A nanobody against a Weissella glyoxalase

The starting design is a nanobody that sits with its CDR2 against the β-strands of the target, a glyoxalase from Weissella. Nothing here has been assayed: every structure and every effect on binding is a model's prediction.

Target sequence: MNNDVEVMLYVTDVDREAKFWQSVGFVERDRQDMGTTEMVQMAPSEDGAFAFNIFDLTFIKENSPEVADNVPSVMLHSDDIETLYEKMQSLGIETGELVEMGLQKVFNFANPDGLYFGVSGI

Starting nanobody: QVQLAESGGGLVQPGGSLRLSCSASGGFFLASRVGWYRQAPGKQRELVASIRGFGRNRTNYADSVKGRFTISRDNVEKRVYLEMNNLKPEDTAVYYCNAEKGSDDYWGQGTQVTVSS

Predicted starting complex, target first:
């Protein structure tokens, strides 16, 4: 295996989810027609090893039910976590407290469907 | 589980065209990479073309087929295609569909392509 990582994220509204990640600094790398829905790939930058592959949950239940209950648990990293935290709060995103954990700071936030993600950084 | 099925092989004259199709049961087109390999008698299996699931630079081709072959994926029909144009006798082989999902590789049974006068 190499360092490339794509995390499957199954959501109730693909366009809303893509816009959510765009609002916090992610960029769209790819968008594909799946018939009645679309899939969107969102990542922290145009290049790099990490991306979310965002699929419609109903589509996944119909086409790949064996993975439909999978929910990712993800810790993201920021080089300026306080600025990110303030930005997410100003956008009305559901966030927990920004707390210290050793030499770094950490907070959690929720996507539009209520799935929580962690952020760690300095 | 996923099962692959190839179709579209056959006998063609030099310069002719064929279109191979690969289908997968159970939503296999969510695999990270799908590819076509070929094996001629007495030779090792070689990569012909591959297509990644998502992202930029999704396709890759062996030098011997660049400009003549095109791999594509149709997520609605759940198929991967290999359009083969300007076929040459050296393209004669059994062509296999392959898909990568996690650490597993899945292979079809193969379809014969014969390019002969």
């Amino acid at each position: 295996m190499n360092n490339d990582v794509e995390v499957m994220l199954y959501v109730t509204d693909v366009d809303r989810e893509a816009k959510f990640w765009q609002s916090v600094g992610f960029v769209e790398r790819d968008r594909q027609d799946m018939g009645t829905t679309e899939m969107v790939q969102m990542a922290p930058s145009e290049d790099g090893a990490f991306a979310f592959n965002i699929f419609d949950l109903t589509f996944i239940k119909e086409n790949s039910p064996e993975v439909a209950d999978n929910v990712p648990s993800v810790m993201l990293h920021s080089d300026d976590i306080e600025t990110l935290y303030e930005k997410m709060q100003s956008l009305g995103i559901e966030t927990g407290e920004l707390v210290e954990m050793g030499l770094q700071k950490v907070f959690n936030f929720a996507n539009p469907d209520g799935l929580y993600f962690g952020v760690s950084g300095i | 589980q996923v099962q692959l099925a190839e179709s579209g092989g056959g006998l063609v004259q030099p310069g002719g065209s064929l279109r191979l199709s690969c289908s997968a049961s159970g939503g296999f087109f969510l695999a990270s990479r799908v590819g076509w390999y070929r094996q001629a008698p007495g030779k090792q299996r070689e990569l012909v073309a591959s297509i990644r699931g998502f992202g930029r630079n999704r396709t890759n081709y062996a030098d011997s087929v660049k400009g003549r072959f095109t791999i594509s994926r149709d997520n609605v029909e759940k198929r991967v295609y290999l359009e083969m144009n300007n076929l040459k006798p050296e393209d004669t082989a059994v062509y296999y569909c392959n898909a990568e999902k996690g650490s597993d590789d899945y292979w079809g049974q193969g379809t014969q392509v014969t390019v002969s006068s």

Numbering runs sequentially along each chain, with no antibody scheme. In CDR2, binder Phe54 rests on target Gln32, Met39, Asn53 and Phe55, while the flanking Gly53 and Gly55 make backbone hydrogen bonds to target Gln32 and Asp30. From the framework, Arg73 and Asn75 hydrogen-bond to target Gln32, and Lys78 to target Asn63. Lys101 in CDR3 forms a salt bridge with target Glu66. Each design is built on the best one so far, the incumbent, and compared with it.

Design 1. Carrying G26N, R52T and R58K, the complex is predicted to be about as stable as the incumbent. Binder Asn26 only grazes target Asn63 and Ser64, Thr52 gives up the arginine's faint contact with target Asp4 and Glu6, and Lys58 forms a salt bridge with that aspartate. Binder Phe54 trades target Gln32 for Met8 and a backbone hydrogen bond to Glu6. The rearrangement brings no net gain, so the starting design stays.

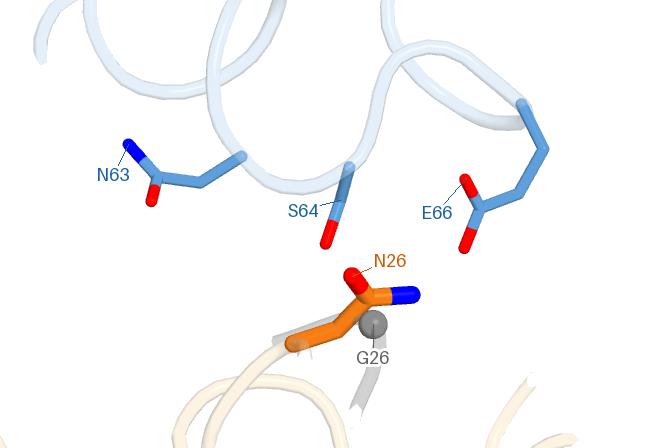
G26N near target Asn63, Ser64 and Glu66, with the old side chain in gray, the new one in orange and target residues in blue. These views use one predicted model apiece and draw its polar contacts as dashes; the text counts only contacts that most of the models share.

Design 2. Our calculations indicate that L30K with G55S disfavors complex formation. Binder Leu30 had only brushed target Ser64, and Gly55 had a backbone hydrogen bond to target Asp30. The mutant cannot be placed reliably, so there are no new contacts to read. Glycine may allow a loop conformation that serine resists, but the lysine could equally be responsible.

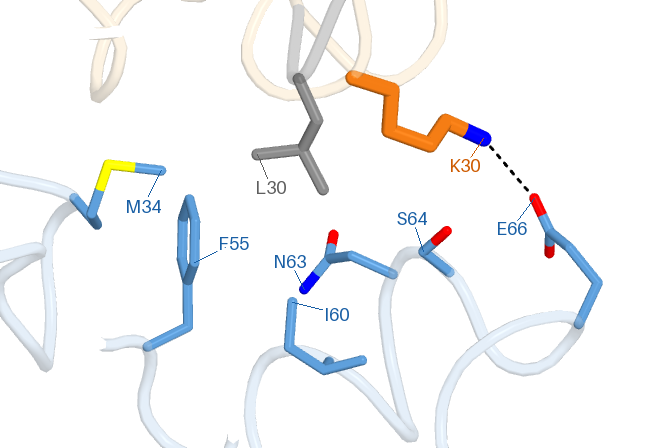
L30K with target Met34, Phe55, Ile60, Asn63, Ser64 and Glu66.

Design 3. R56F and S103G together produce tighter predicted binding than the incumbent. Binder Arg56 hardly reached target Arg29, a like charge. Phe56 settles among target Asp4, Glu6, Arg29, Gln41, Ala49, Phe50 and Ala51, and its backbone hydrogen-bonds to Glu6. The aliphatic stems of polar residues can make good walls for a ring. The pose shifts, bringing binder Leu30 onto target Met34 and Phe59 and binder Phe54 onto Met8, while the Gly55 hydrogen bond is lost. Position 103 has no steady contact either way, so Phe56 is the likelier cause, though it is not isolated. Both mutations are carried forward.

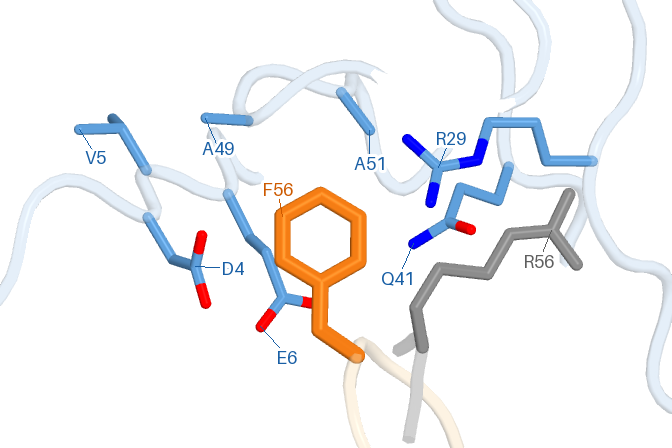
R56F among target Asp4, Glu6, Arg29, Gln41, Ala49 and Ala51, with the old binder laid onto the new pose.

Design 4. The computed consequence of F54Y is preserved binding. Tyrosine lies against target Met8, Met39 and Phe55 just as phenylalanine does, and its hydroxyl finds no hydrogen bond. Binder Val76 slips off target Gly35. The site seems to accept either ring, and the incumbent stands.

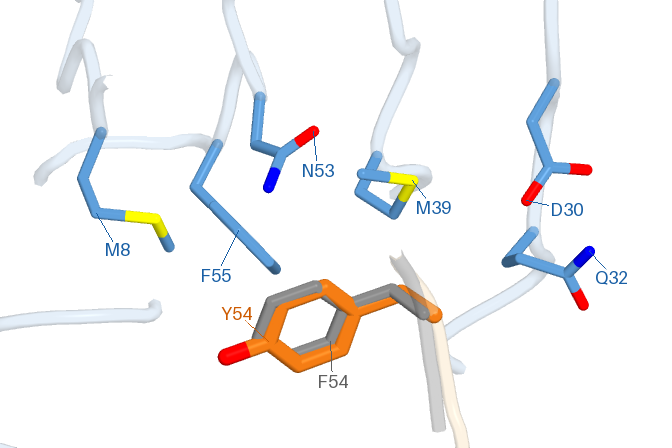
F54Y beside target Met8, Met39, Asn53 and Phe55.

Design 5. With G27L, F54Y and K101R, predicted binding is probably indistinguishable from the incumbent's. Binder position 27 stays clear of the target, and Tyr54 adds target Asn53 to its contacts. Lys101 has no steady partner in the incumbent, whereas Arg101 reaches target Ser64 and Glu66. Binder Phe28 takes over from Leu30 on target Phe59, and binder Asn57 and Asn75 hydrogen-bond to target Asp4 and Gln32. These extra contacts do not translate into an advantage.

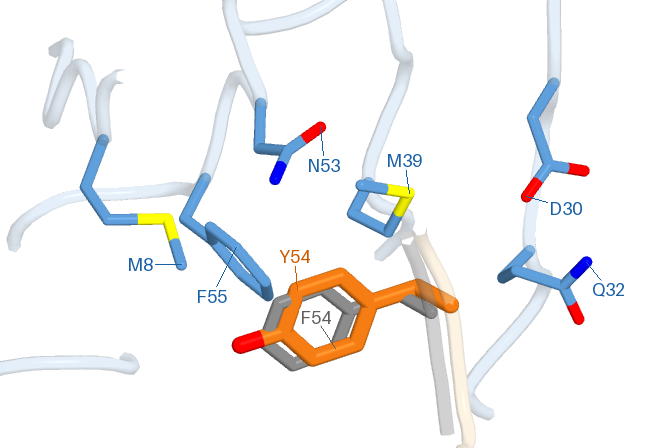
F54Y with target Met8, Asp30, Gln32, Met39, Asn53 and Phe55.

Design 6. With L30I, F54Y and K101R, the modelled complex appears as stable as the incumbent. Binder Ile30 keeps leucine's contacts with target Met34 and Phe59 but loses target Phe55, while Tyr54 again picks up target Asn53. This time Arg101 finds no lasting partner, so its salt bridge seems to depend on context.

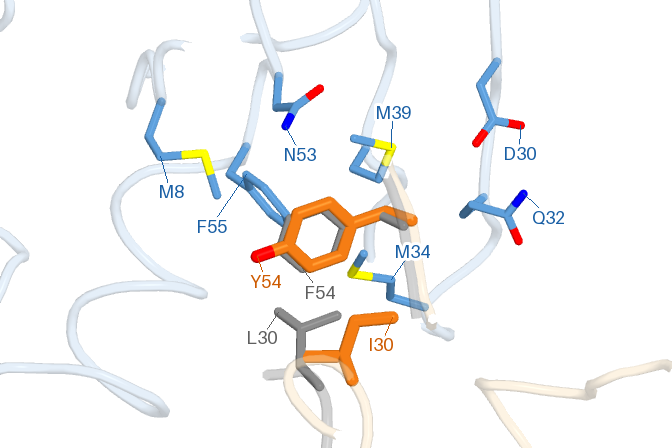
F54Y and L30I with target Met8, Met34, Met39, Asn53 and Phe55.

Design 7. The calculations indicate that G55V with F56R strongly disfavors complex formation. No credible pose emerges. The ring that filled the pocket by target Arg29 and Ala49 is gone, and a β-branched residue replaces a glycine lying close to target Glu6, Asp30 and Gln41. The starting design had a defined pose with Arg56, which suggests that the valine adds harm of its own.

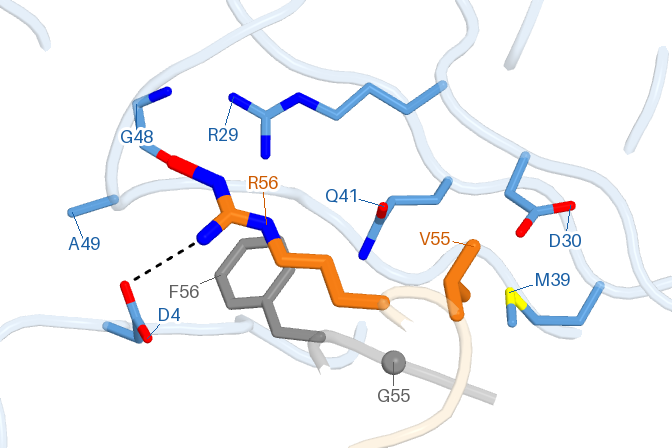
F56R and G55V near target Asp4, Arg29, Asp30, Gln41 and Ala49.

Design 8. L30I alone gives predicted binding equivalent to the incumbent's. As before, the isoleucine holds target Met34 and Phe59 and lets go of target Phe55. This hydrophobic patch apparently tolerates either isomer, and the incumbent keeps its leucine.

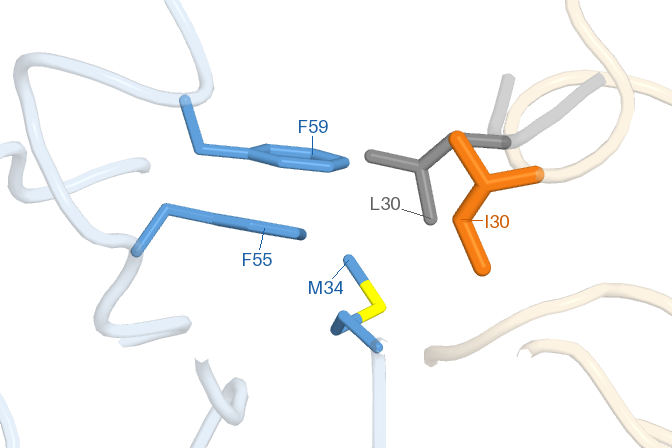
L30I against target Met34, Phe55 and Phe59.

Design 9. The expected consequence of G55R with F56N is greatly weakened binding. The model again fails to settle on a pose. Asparagine offers little of the nonpolar surface that binder Phe56 buried, and arginine may be too bulky for the glycine's place, despite target Glu6 and Asp30 nearby. The two effects cannot be separated.

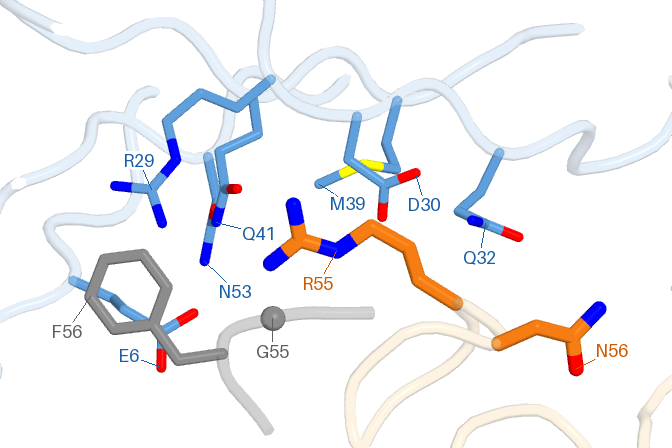
F56N and G55R near target Glu6, Arg29, Asp30 and Gln41, with the variant laid onto the earlier design's pose.

Design 10. L30I with F56K is predicted to bind more loosely than the incumbent. Binder Lys56 only skims target Arg29 and Glu46, abandoning the pocket and the backbone hydrogen bond to Glu6. The pose shifts: binder Ile30 lies on target Phe55 and Phe59 without Met34, Phe54 leaves target Met8, and the starting bond from Gly55 to target Asp30 returns. Since L30I alone is neutral, the loss points to position 56.

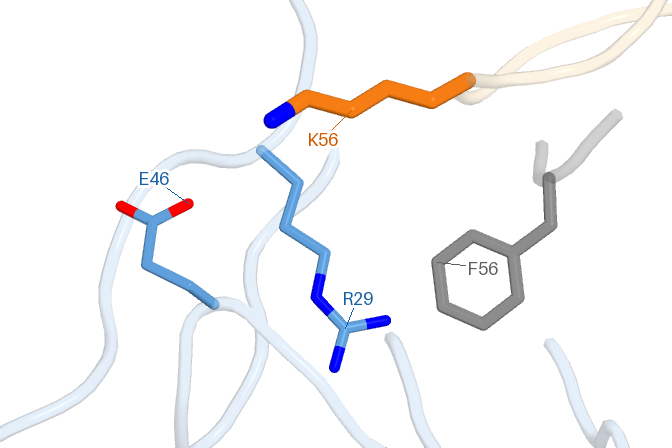
F56K near target Arg29 and Glu46, with the old binder laid onto the new pose.

Design 11. Carrying G27L, L30I and F54Y, the complex is predicted to be more stable than the incumbent. Binder Leu27 makes no steady contact, Ile30 retains target Met34 and Phe59 but not Phe55, and Tyr54 extends to target Asn53. Binder Phe28 gains target Phe59, and Asn57 and Asn75 bond to target Asp4 and Gln32. Those gains also appear in the neutral design 5, so they do not fully explain the result. Leu27 may help shape CDR1, but the credit belongs to the combination, which becomes the incumbent.

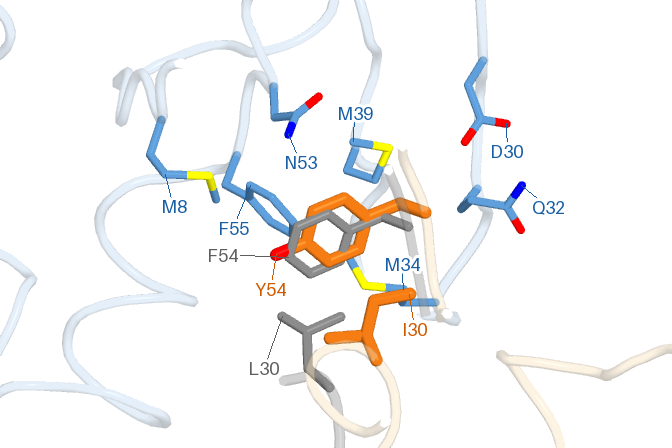
F54Y and L30I among target Met8, Gln32, Met34, Met39, Asn53 and Phe55.

Design 12. By our calculations, F28P disfavors complex formation. Binder Phe28 lies along target Phe59, Asn63 and Ser64, at the end of a helix, whereas proline retains only a glancing contact with Asn63. The lost packing is a plausible cause, and proline may also constrain the loop.

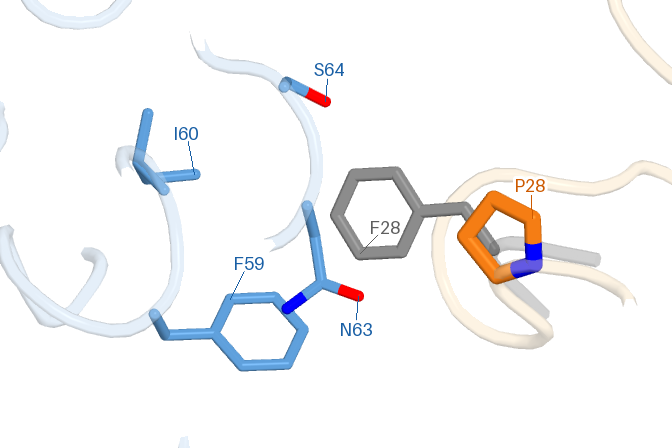
F28P beside target Phe59, Ile60, Asn63 and Ser64.

Design 13. I30W, Y54I and N57P together produce far looser predicted binding. No dependable pose remains. Tryptophan may crowd target Met34 and Phe59, isoleucine lacks the flat ring that covered target Met8, Met39, Asn53 and Phe55, and proline cannot donate the hydrogen bond that binder Asn57 made to target Asp4. Any of these could be responsible.

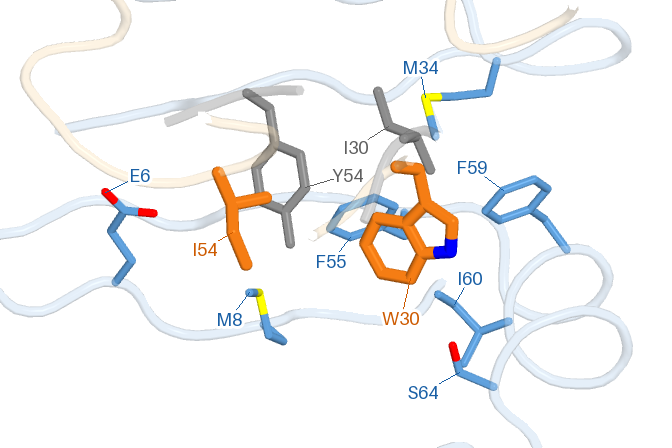
Y54I and I30W with target Glu6, Met8, Met34, Phe55 and Phe59.

Design 14. The modelled consequence of G53L, G55N and N57K is severely weakened binding. The binder's placement is again unresolved. In the incumbent, Gly53 sits near target Gln32, while Gly55 and Asn57 hydrogen-bond to target Asp30 and Asp4. Replacing both glycines could distort the loop that presents Tyr54 and Phe56, although the lysine's share is unknown.

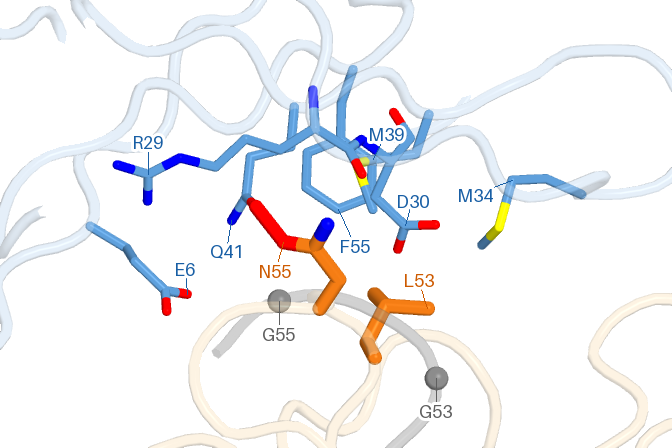
G55N and G53L near target Glu6, Arg29, Asp30, Met39 and Gln41.

Design 15. F28I is probably a looser binder than the incumbent, according to the model. Isoleucine packs against target Asn63 but loses Phe59 and Ser64. Taken with the proline result, this suggests that hydrophobicity alone is insufficient and that the site favors the reach and flat face of the aromatic ring.

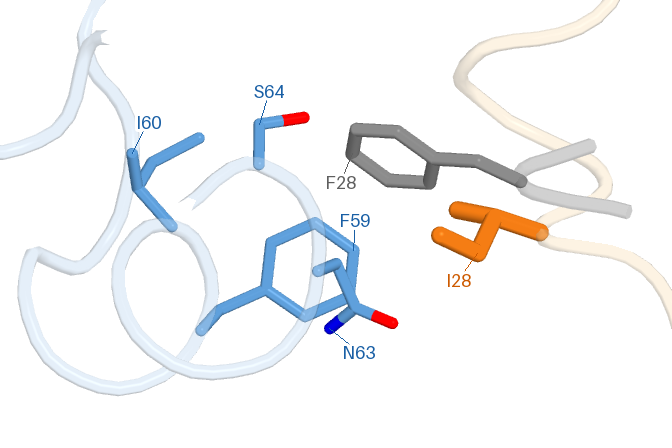
F28I beside target Phe59, Ile60, Asn63 and Ser64.

Design 16. With K101R, the modelled complex appears more stable than the incumbent. Binder Lys101 has no steady contact, but the arginine hydrogen-bonds to target Ser64 and forms a salt bridge with Glu66, and binder Ile30 regains target Phe55. The broad guanidinium group is suited to engaging both polar partners. The same mutation is part of the neutral designs 5 and 6, so its benefit probably depends on the surrounding residues. Here it is kept.

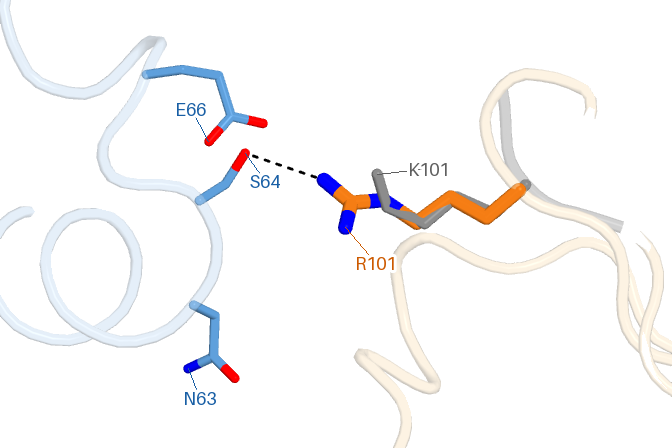
K101R with target Asn63, Ser64 and Glu66.

Design 16 is the best overall, differing from the start by G27L, L30I, F54Y, R56F, K101R and S103G. It is predicted to bind far better than the starting design, with moderate confidence in the interface.

Final nanobody: QVQLAESGGGLVQPGGSLRLSCSASGLFFIASRVGWYRQAPGKQRELVASIRGYGFNRTNYADSVKGRFTISRDNVEKRVYLEMNNLKPEDTAVYYCNAERGGDDYWGQGTQVTVSS

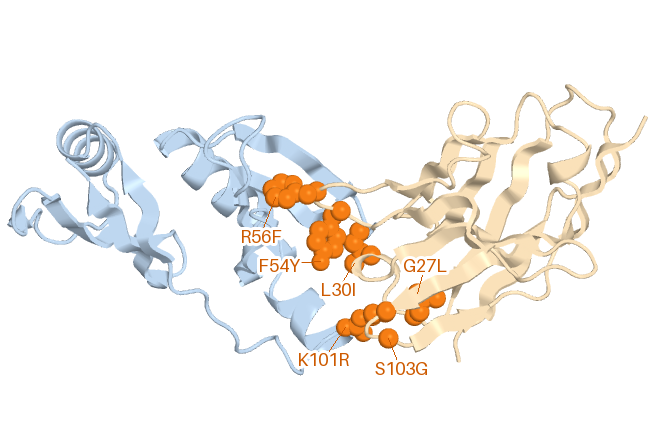
The whole final complex, with the target in pale blue, the binder in pale orange and the side chains that differ from the start as orange spheres.

For this target, the predictions favor an interface built on aromatic rings. Binder position 56 wants phenylalanine in the pocket bounded by target Glu6, Arg29, Gln41 and Ala49 to Ala51. Position 54 takes tyrosine or phenylalanine over target Met8, Met39 and Phe55. In CDR1, Phe28 should cover target Phe59, Asn63 and Ser64, with isoleucine or leucine at position 30 against target Met34 and Phe59. Leu27 helps only as part of a combination, so far as these designs show.

Polar contacts complete the favored interface. Binder Arg101 pairs with target Ser64 and Glu66, and binder Arg52, Asn57 and Asn75 meet target Glu6, Asp4 and Gln32. The predictions argue against charged or small polar residues at position 56, and against proline or isoleucine at 28. They also favor leaving Gly55, and more tentatively Gly53, in place: every design replacing either loses a defined pose, though always with other mutations present.